The binder covers a patch of helices and loops on a predicted transcriptional regulator from Clostridium kluyveri. This surface mixes charged and hydrophobic side chains with exposed backbone, and the binder is an antibody Fv.

Target sequence: MTHNQNFLNLWISILYRYRKNYMNKKLEAYGGASGSSLLILSIYKNDGISQEQISDLLKVDKGSIARAIKKLEQGNYVRRQEDATDKRANKVYLTPKALALVPEIQSAITDWNKQIMTGIPVESQKIFLNCIEQMAKNACDTCL

Starting heavy and light chains: VH: EVKLLESGPGLVQPSQTLSLTCTVSGFDKYGLSPSWVRQPPGKGLEWIAAIDRDGDKAYNSALKSRLSINRDTSKSQVFLKMNSLQTEDTAIYFCTRKNGRQGLDYWGPGTMVTVSS VL: DIQMTQSPPSLSASLGDKVTITCQASQDIDEFLAWYQQKPGKAPRQLIRYAAVPALGTPSRFSGSGSGRDFSFSISNVASEDIASYYCLQSNSKLTFGAGTKLEIK

The predicted pose of the binder on its target:
Amino acid sequence: MTHNQNFLNLWISILYRYRKNYMNKKLEAYGGASGSSLLILSIYKNDGISQEQISDLLKVDKGSIARAIKKLEQGNYVRRQEDATDKRANKVYLTPKALALVPEIQSAITDWNKQIMTGIPVESQKIFLNCIEQMAKNACDTCL
Amino acid sequence: EVKLLESGPGLVQPSQTLSLTCTVSGFDKYGLSPSWVRQPPGKGLEWIAAIDRDGDKAYNSALKSRLSINRDTSKSQVFLKMNSLQTEDTAIYFCTRKNGRQGLDYWGPGTMVTVSS
Amino acid sequence: DIQMTQSPPSLSASLGDKVTITCQASQDIDEFLAWYQQKPGKAPRQLIRYAAVPALGTPSRFSGSGSGRDFSFSISNVASEDIASYYCLQSNSKLTFGAGTKLEIK
């Protein structure tokens, strides 16, 4: 591994692409749900969350979230229920089909995280996680 | 890692007001939907109050006139107040997380409250 | 508020038995019912939600069924670590626990 921080953008790009490929391969048997694993987990952790809240939580535009939710709904992974007092605040819920998939998603993420941390001392992992969280906050603030 | 931790006075006298705090961590900003449940010694579980991610409050109807639940999302804390305490309010008080229709998925260890003159 | 009638209040079983606990709601709650295990001196743990969907880490010998007003929870092949009190919880409108069932191993 290189210690050269000048390649930061390269490492982020590699981690993003290879995590995506890993998750797609690991969950391939579950069809279109493999590309939406983070979305499924967000709903799992926050049952009845609205599409707008998902967009804010994941920092993904509302149009992309709406298309992903529609796809999951067509696959019977997600169902909607309009708020009786505010029809614009659509709440989304996992179906039993998606609830059964959650353990597989969590296992895949745990295995990925373990594999990419191989050879990194525990104290260095702690420092890295603190740093990358701050970097993500900085990135969000810069784009505002 | 999700954690919920209750804190309270331990011993309180009848007619006084109970004040409980729950400190939570490990939830994203939409996951802070706390609930309070109590259990008198040797008895069953009784739900008391909840506040959802949108700030809407719900109370056990039998206790509602004596209860107030509030939240400070910036400090990840929730507060329960119960007025006009009686000896029958002696219980372990649990902070829990309501996850919509899935029910109560995370629980704190509980804090004992004894109402005694 | 919705009332939940849980029975029996206590149960005695031998290792390997199958036991069943029931909850009846005072009104239709669809499938919005969960089951909890509470070991002595501990906080409750969610085992089942949506009447029949196991929570993560729930042993397969625990199962739930029902909808509407009538629900059941079963432990097949009872083990010594299953000594606990068991509660149902409706989550359709506010939250209401059943009175609980204490399981003992003879």

Every structure and binding verdict here comes from computation, not experiment. Residues are numbered sequentially along each chain, not by an antibody scheme. Each step mutates the parent, the best design up to that point.

## Step 1: Heavy 28

Heavy Asp28Glu lengthens a CDR-H1 acid that hydrogen-bonds to target Asn46 and rests against Leu57. Judged against the parent, it confers no appreciable change in predicted binding. Glu28 keeps the Leu57 contact without the hydrogen bond, suggesting that this bond matters little. The parent stays.

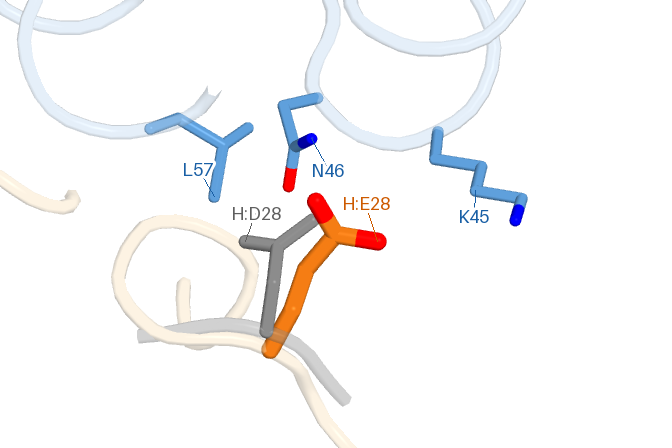
Heavy Asp28Glu near target Lys45, Asn46 and Leu57, with the old side chain gray, the new one orange and target residues blue. Only one of the repeated predictions is pictured each time, with dashes for its possible hydrogen bonds; a bond that most other predictions lack is treated as absent in the text.

## Step 2: Heavy 28 and 102, light 30 and 92

Heavy Asp28Glu returns with heavy Gln102Leu, light Asp30Gln and light Asn92Lys. Gln102, in CDR-H3, bonds to the backbone of target Tyr44 and touches Asp47; neither light residue has a steady contact. The predicted binding verdict is favorable, and this becomes the parent.

Leu102 packs against target Tyr44, Asp47 and Leu99, while the new light residues only graze the target. Heavy Asp54 and Asp56 gain salt bridges to target Lys91 and Arg88. Leucine plausibly suits the hydrophobic Tyr44 and Leu99, although its contribution is not isolated.

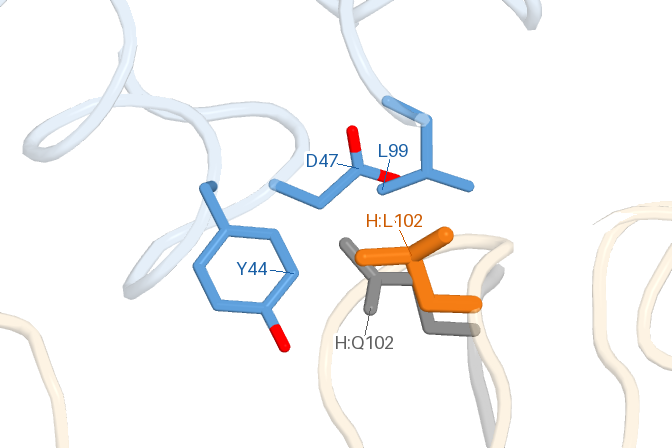
Heavy Gln102Leu with target Tyr44, Asp47 and Leu99.

## Step 3: Heavy 53 and 99, light 52 and 53

The mutations are heavy Arg53Tyr and Asn99Gly with light Ala52Glu and Val53Ala. Arg53 bonds to the target backbone from Asn46 to Gly48, and Asn99 to that of Tyr44 and Asp47. Val53 touches target Pro96 and Leu99, while Ala52 has no regular partner.

The variant is predicted to bind far less avidly than the parent and is dropped. No reliable pose emerges, so lost backbone recognition is only a plausible cause.

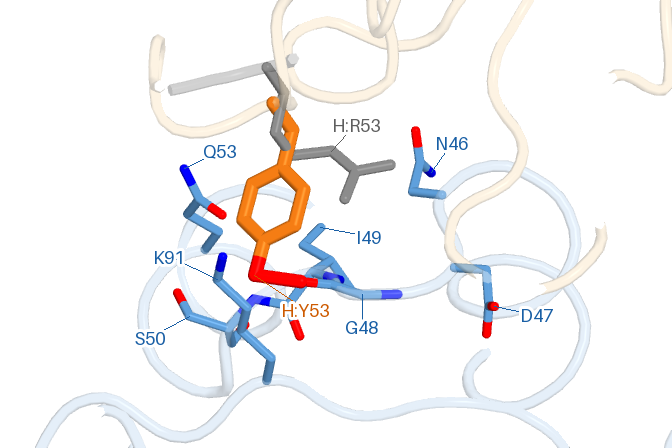
Heavy Arg53Tyr with target Asn46, Asp47, Gly48 and Ile49.

## Step 4: Heavy 101

Heavy Arg101Tyr replaces a CDR-H3 residue that lies against target Tyr93 and bonds to Asp47 through its own backbone. The mutant is expected to bind more avidly than the parent, and it is carried forward.

Tyr101 keeps the same contacts, and the bridge from heavy Asp56 to target Arg88 disappears, so contacts do not explain the gain. A neutral residue may sit more comfortably near target Arg79.

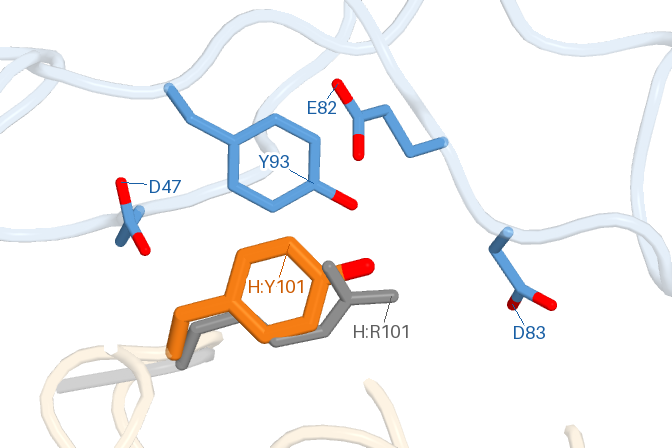
Heavy Arg101Tyr with target Asp47 and Tyr93.

## Step 5: Heavy 99

Heavy Asn99Lys alters the CDR-H3 amide that bonds to the backbone of target Tyr44 and Asp47. If it is introduced, binding is predicted to weaken, so Asn99 stays.

Lysine keeps the Tyr44 bond and leans on Tyr44 and Lys45, but loses Asp47. Heavy Arg97 also releases the target Lys45 backbone, and heavy Asp54 its salt bridge. A short amide probably fits this backbone better than a long cation.

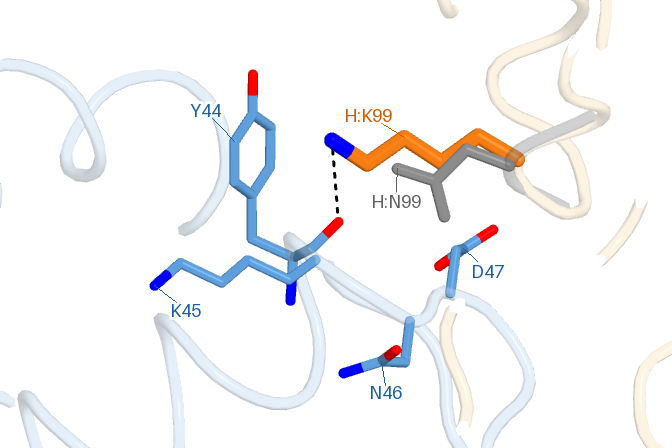
Heavy Asn99Lys with target Tyr44 through Asp47.

## Step 6: Heavy 28 and 102, light 30 and 52

Heavy Glu28Ser and Leu102Gln accompany light Gln30Asp and Ala52Ser. Glu28 now pairs with target Lys45 and touches Leu57, Leu102 contacts Tyr44, Asp47 and Leu99, and the light residues make no lasting contact. By the model's reckoning, the variant is a weaker binder than the parent, which is retained.

Ser28 trades its contacts for a bond to target Asn46. Gln102 recovers the Tyr44 backbone bond but leaves Leu99. This fits a preference for leucine without proving one.

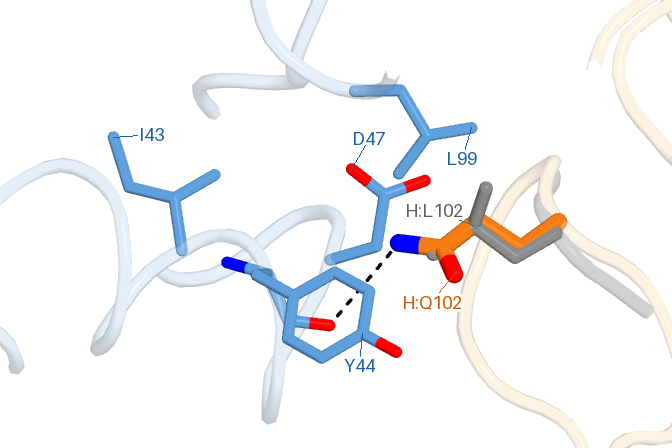
Heavy Leu102Gln with target Tyr44, Asp47 and Leu99.

## Step 7: Heavy 28, 53 and 54, light 50

Heavy Glu28Ala, Arg53Asn and Asp54Tyr join light Tyr50Asp. Glu28 meets target Lys45, Arg53 holds the Asn46 loop, and Asp54 engages Gln53 and Lys91. Tyr50, in CDR-L2, lies across target Arg79, Thr95, Pro96 and Leu99, bonding to Arg79 and the Leu94 backbone.

Against the parent, the set confers greatly diminished predicted binding and is discarded. The model cannot place the antibody with confidence, and any of these losses could be responsible.

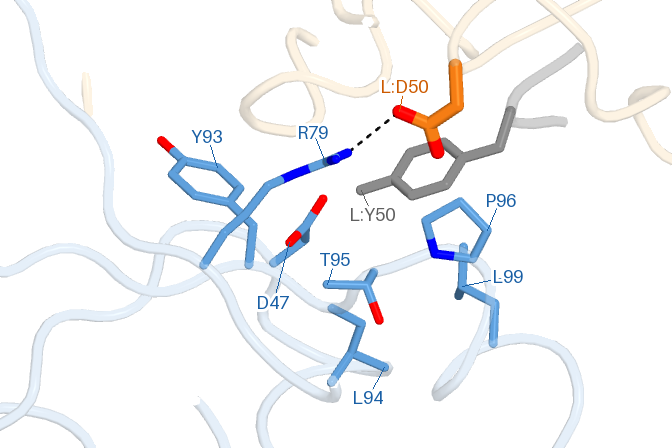
Light Tyr50Asp with target Arg79, Leu94, Thr95, Pro96 and Leu99.

## Step 8: Light 30

Light Gln30Met changes a CDR-L1 residue with no steady target contact. The computed verdict is neutral, and Gln30 remains. Methionine reaches target Glu82, but a hydrophobic side chain probably gains little from an acid at the interface edge.

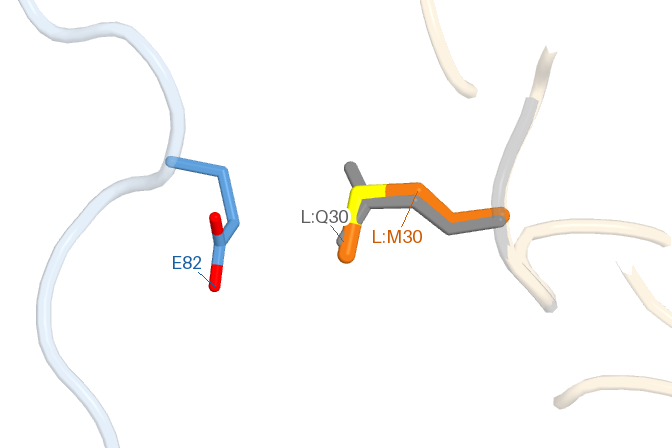
Light Gln30Met with target Glu82.

## Step 9: Heavy 56 and 100, light 56 and 92

Heavy Asp56Ser and Gly100Glu come with light Leu56Ile and Lys92Gln. Gly100 brushes target Asp47 and Leu56 brushes Gln106; the others have no stable partner. This variant is predicted to bind much less avidly than the parent and is set aside.

Glu100 engages target Asp47, Lys91 and Tyr93, and Ile56 meets Tyr44. However, heavy Arg53 loses its bonds to the target Asn46 and Gly48 backbone, and heavy Asp54 loses Gln53. A side chain at heavy 100 may crowd out more valuable interactions, though it is not tested alone.

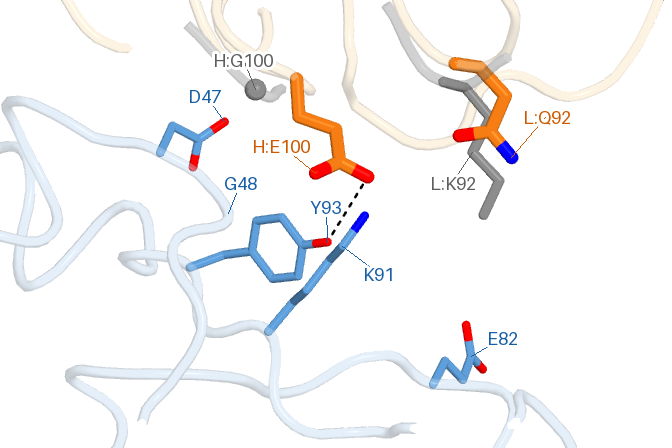
Heavy Gly100Glu and light Lys92Gln with target Asp47, Glu82, Lys91 and Tyr93.

## Step 10: Heavy 101

Heavy Tyr101Asn removes the ring beside target Tyr93, at the position whose backbone bonds to Asp47. The mutant is expected to bind about as well as the parent, which stays.

Asn101 preserves these contacts, although light Glu31 loses target Arg79 and light Arg49 loses Tyr44. The ring appears dispensable, so the gain in step 4 may owe more to removing arginine.

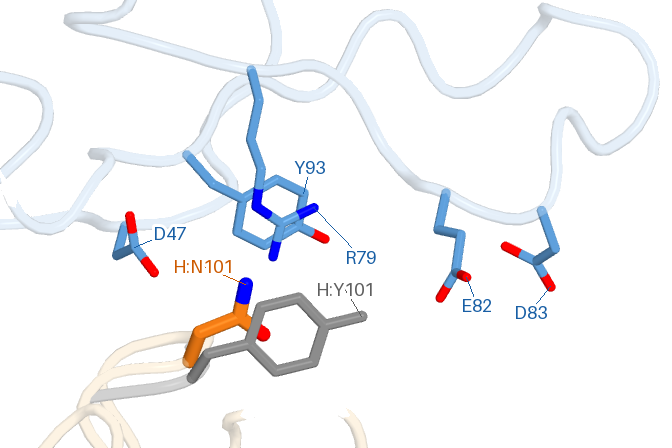
Heavy Tyr101Asn with target Asp47, Arg79 and Tyr93.

## Step 11: Light 50

Light Tyr50Gln replaces the ring spanning target Arg79 and the stretch from Leu94 to Leu99. With this mutation, binding is expected to weaken sharply, so Tyr50 is kept.

The antibody adopts a different pose, with Gln50 against target Gln53. Tyrosine's combination of broad packing and hydrogen bonding probably anchors the original orientation.

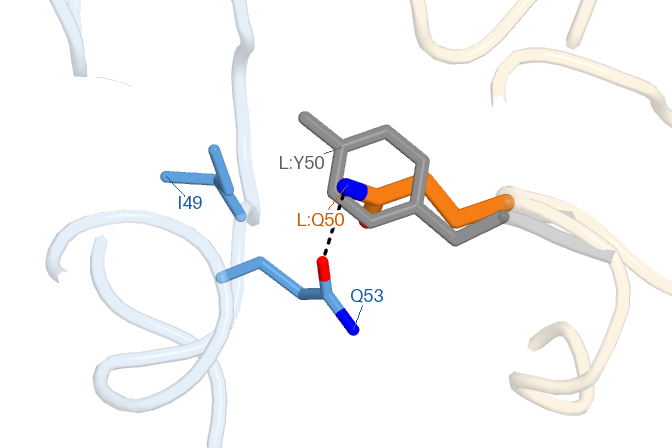
Light Tyr50Gln with target Ile49 and Gln53, the old binder overlaid on the new pose.

## Step 12: Heavy 29, 30, 56 and 100

The heavy chain receives Lys29Arg, Tyr30Leu, Asp56Asn and Gly100Arg. Lys29 pairs with target Asp56, and Tyr30 bonds to that same acid while covering Ile49, Gln53 and Leu57. Heavy Asp56 has no steady partner, and Gly100 skims target Asp47.

The model rates this a far weaker binder than the parent, and it goes no further. With no trustworthy pose, losing Tyr30 and crowding position 100 both remain candidate causes.

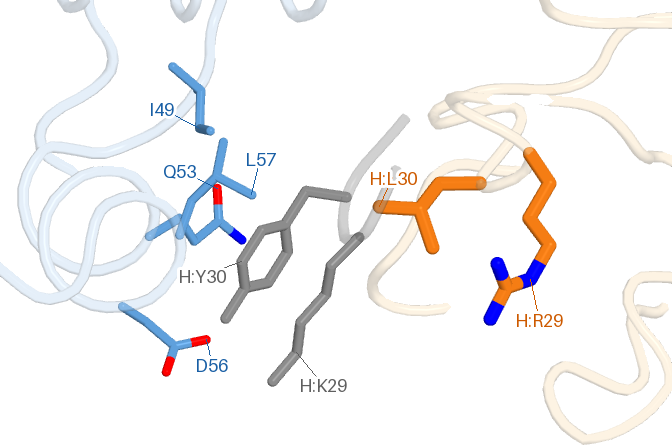
Heavy Tyr30Leu and Lys29Arg, overlaid on the parent's pose, with target Ile49, Gln53, Asp56 and Leu57.

## Step 13: Heavy 30, 53 and 102, light 50

Heavy Tyr30Asn, Arg53Trp and Leu102Gln combine with light Tyr50Asp. Tyr30 and Arg53 both touch target Ile49, while Leu102 and Tyr50 share Leu99. Relative to the parent, predicted binding is severely diminished, and the parent stands.

No convincing complex forms. Losing light Tyr50 could suffice, given step 11, so this says little about the heavy mutations.

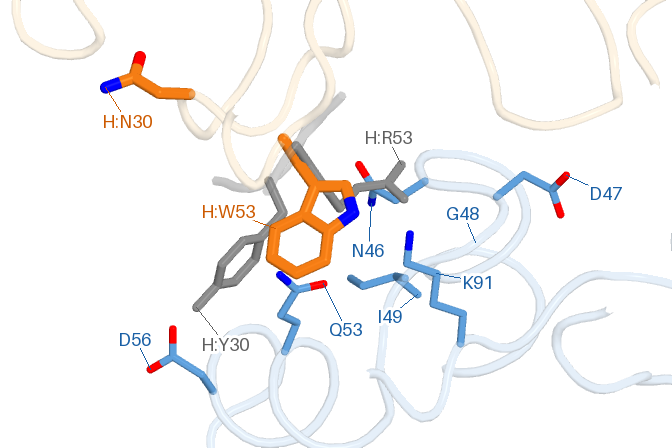
Heavy Arg53Trp and Tyr30Asn, overlaid on the parent's pose, with target Asn46, Ile49, Gln53 and Asp56.

## Step 14: Heavy 30 and 101, light 31 and 50

Heavy Tyr30Asp and Tyr101His accompany light Glu31Asp and Tyr50Phe. Tyr30 bonds to target Asp56, Tyr101 touches Tyr93, and Glu31 and Tyr50 both engage Arg79. The predicted verdict is strongly unfavorable, and nothing is kept.

The pose is unresolved. Asp30 might repel target Asp56, and Phe50 lacks a hydroxyl for hydrogen bonding, but these effects cannot be separated.

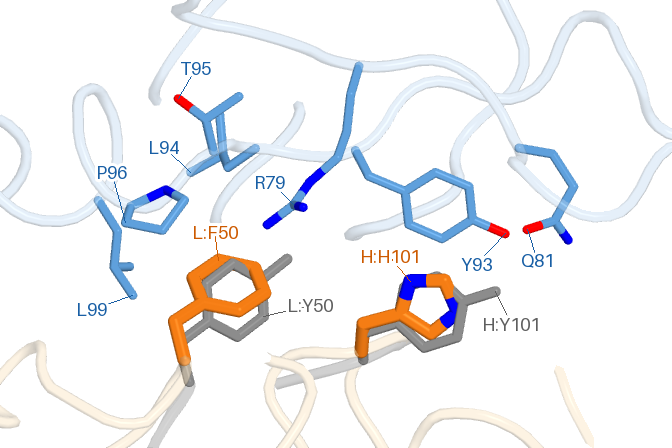
Light Tyr50Phe and heavy Tyr101His with target Arg79, Tyr93, Leu94 and Leu99.

## Step 15: Heavy 33 and 56, light 31 and 94

Heavy Ser33Glu and Asp56Ser join light Glu31Asp and Lys94Pro. Only Glu31 has a steady contact, its salt bridge to target Arg79. The variant is predicted to bind more avidly than the parent and replaces it.

Asp31 keeps the bridge, Glu33 just reaches target Asp47, and Ser56 and Pro94 remain uninvolved. Light Tyr50 adds a bond to target Asp47 and packing on Leu94, while light Val53 reaches Ala100. The gain may come indirectly from a better-seated CDR-L2, and no single mutation can be credited.

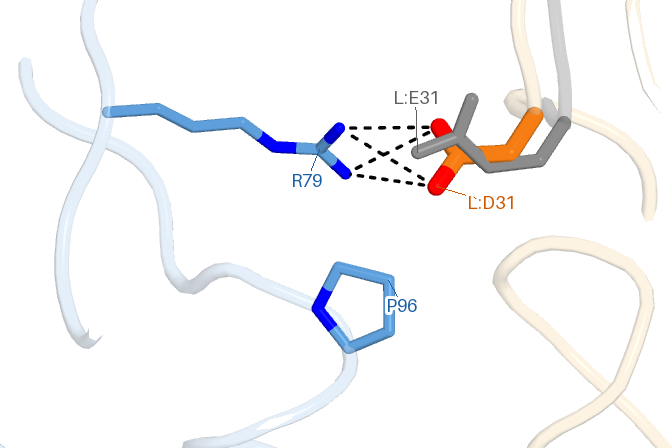
Light Glu31Asp with target Arg79 and Pro96.

## Step 16: Heavy 97, light 49, 50 and 53

Heavy Arg97Asn comes with light Arg49Tyr, Tyr50Met and Val53Tyr. Arg97 bonds to the target Lys45 backbone. Framework Arg49, Tyr50 and Val53 all touch target Leu99, with Tyr50 extending to Asp47 and Arg79. The mutant is expected to bind far less avidly than the parent and is not adopted.

The new tyrosines pack around target Leu99, but Met50 retains only that residue, Asn97 loses contact, and light Asp31 and Phe32 leave Arg79. Extra aromatic packing apparently cannot offset these losses.

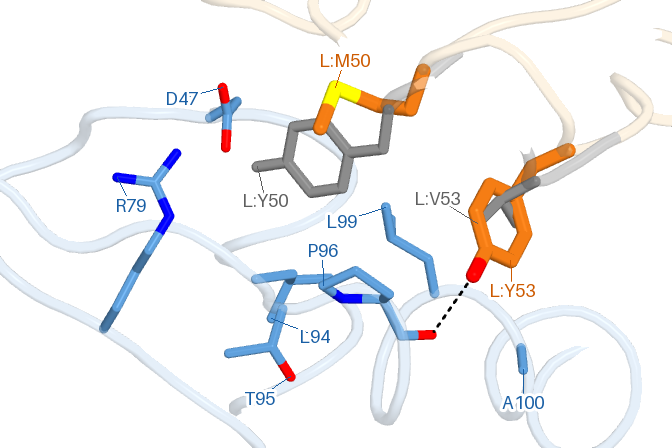
Light Tyr50Met and Val53Tyr with target Asp47, Arg79, Pro96, Leu99 and Ala100.

## What this target wants

The best design comes from step 15. It is predicted to bind far better than the start, with moderate confidence in its interface.

Final sequences: VH: EVKLLESGPGLVQPSQTLSLTCTVSGFEKYGLEPSWVRQPPGKGLEWIAAIDRDGSKAYNSALKSRLSINRDTSKSQVFLKMNSLQTEDTAIYFCTRKNGYLGLDYWGPGTMVTVSS VL: DIQMTQSPPSLSASLGDKVTITCQASQDIQDFLAWYQQKPGKAPRQLIRYAAVPALGTPSRFSGSGSGRDFSFSISNVASEDIASYYCLQSKSPLTFGAGTKLEIK

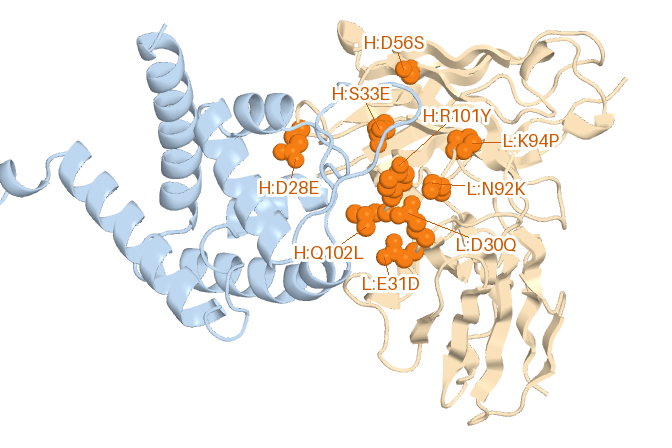
The final complex, with the target pale blue, the binder pale orange and side chains that differ from the start as orange spheres.

The predictions favor hydrogen bonds to the target backbone from Tyr44 to Gly48, supplied by heavy Arg53, Arg97 and Asn99. They also favor tyrosine at light 50, spanning target Asp47, Arg79 and the Leu94 to Leu99 stretch. Light Tyr50 and heavy Asn99 have the firmest support, since single mutations at each lower predicted binding. At heavy 101, neutral tyrosine or asparagine appears preferable to arginine.

Grouped mutations give weaker support for leucine at heavy 102 against target Tyr44 and Leu99, tyrosine at heavy 30 over Ile49 and Leu57, and glycine at heavy 100. The best model also pairs heavy Lys29 with target Asp56, heavy Asp54 with Lys91, and light Asp31 with Arg79. Heavy 28 accepts either acid, and light 30 either glutamine or methionine.

The predictions argue against replacing light Tyr50, putting lysine at heavy 99, or adding contacts at the expense of the bonds to the target backbone.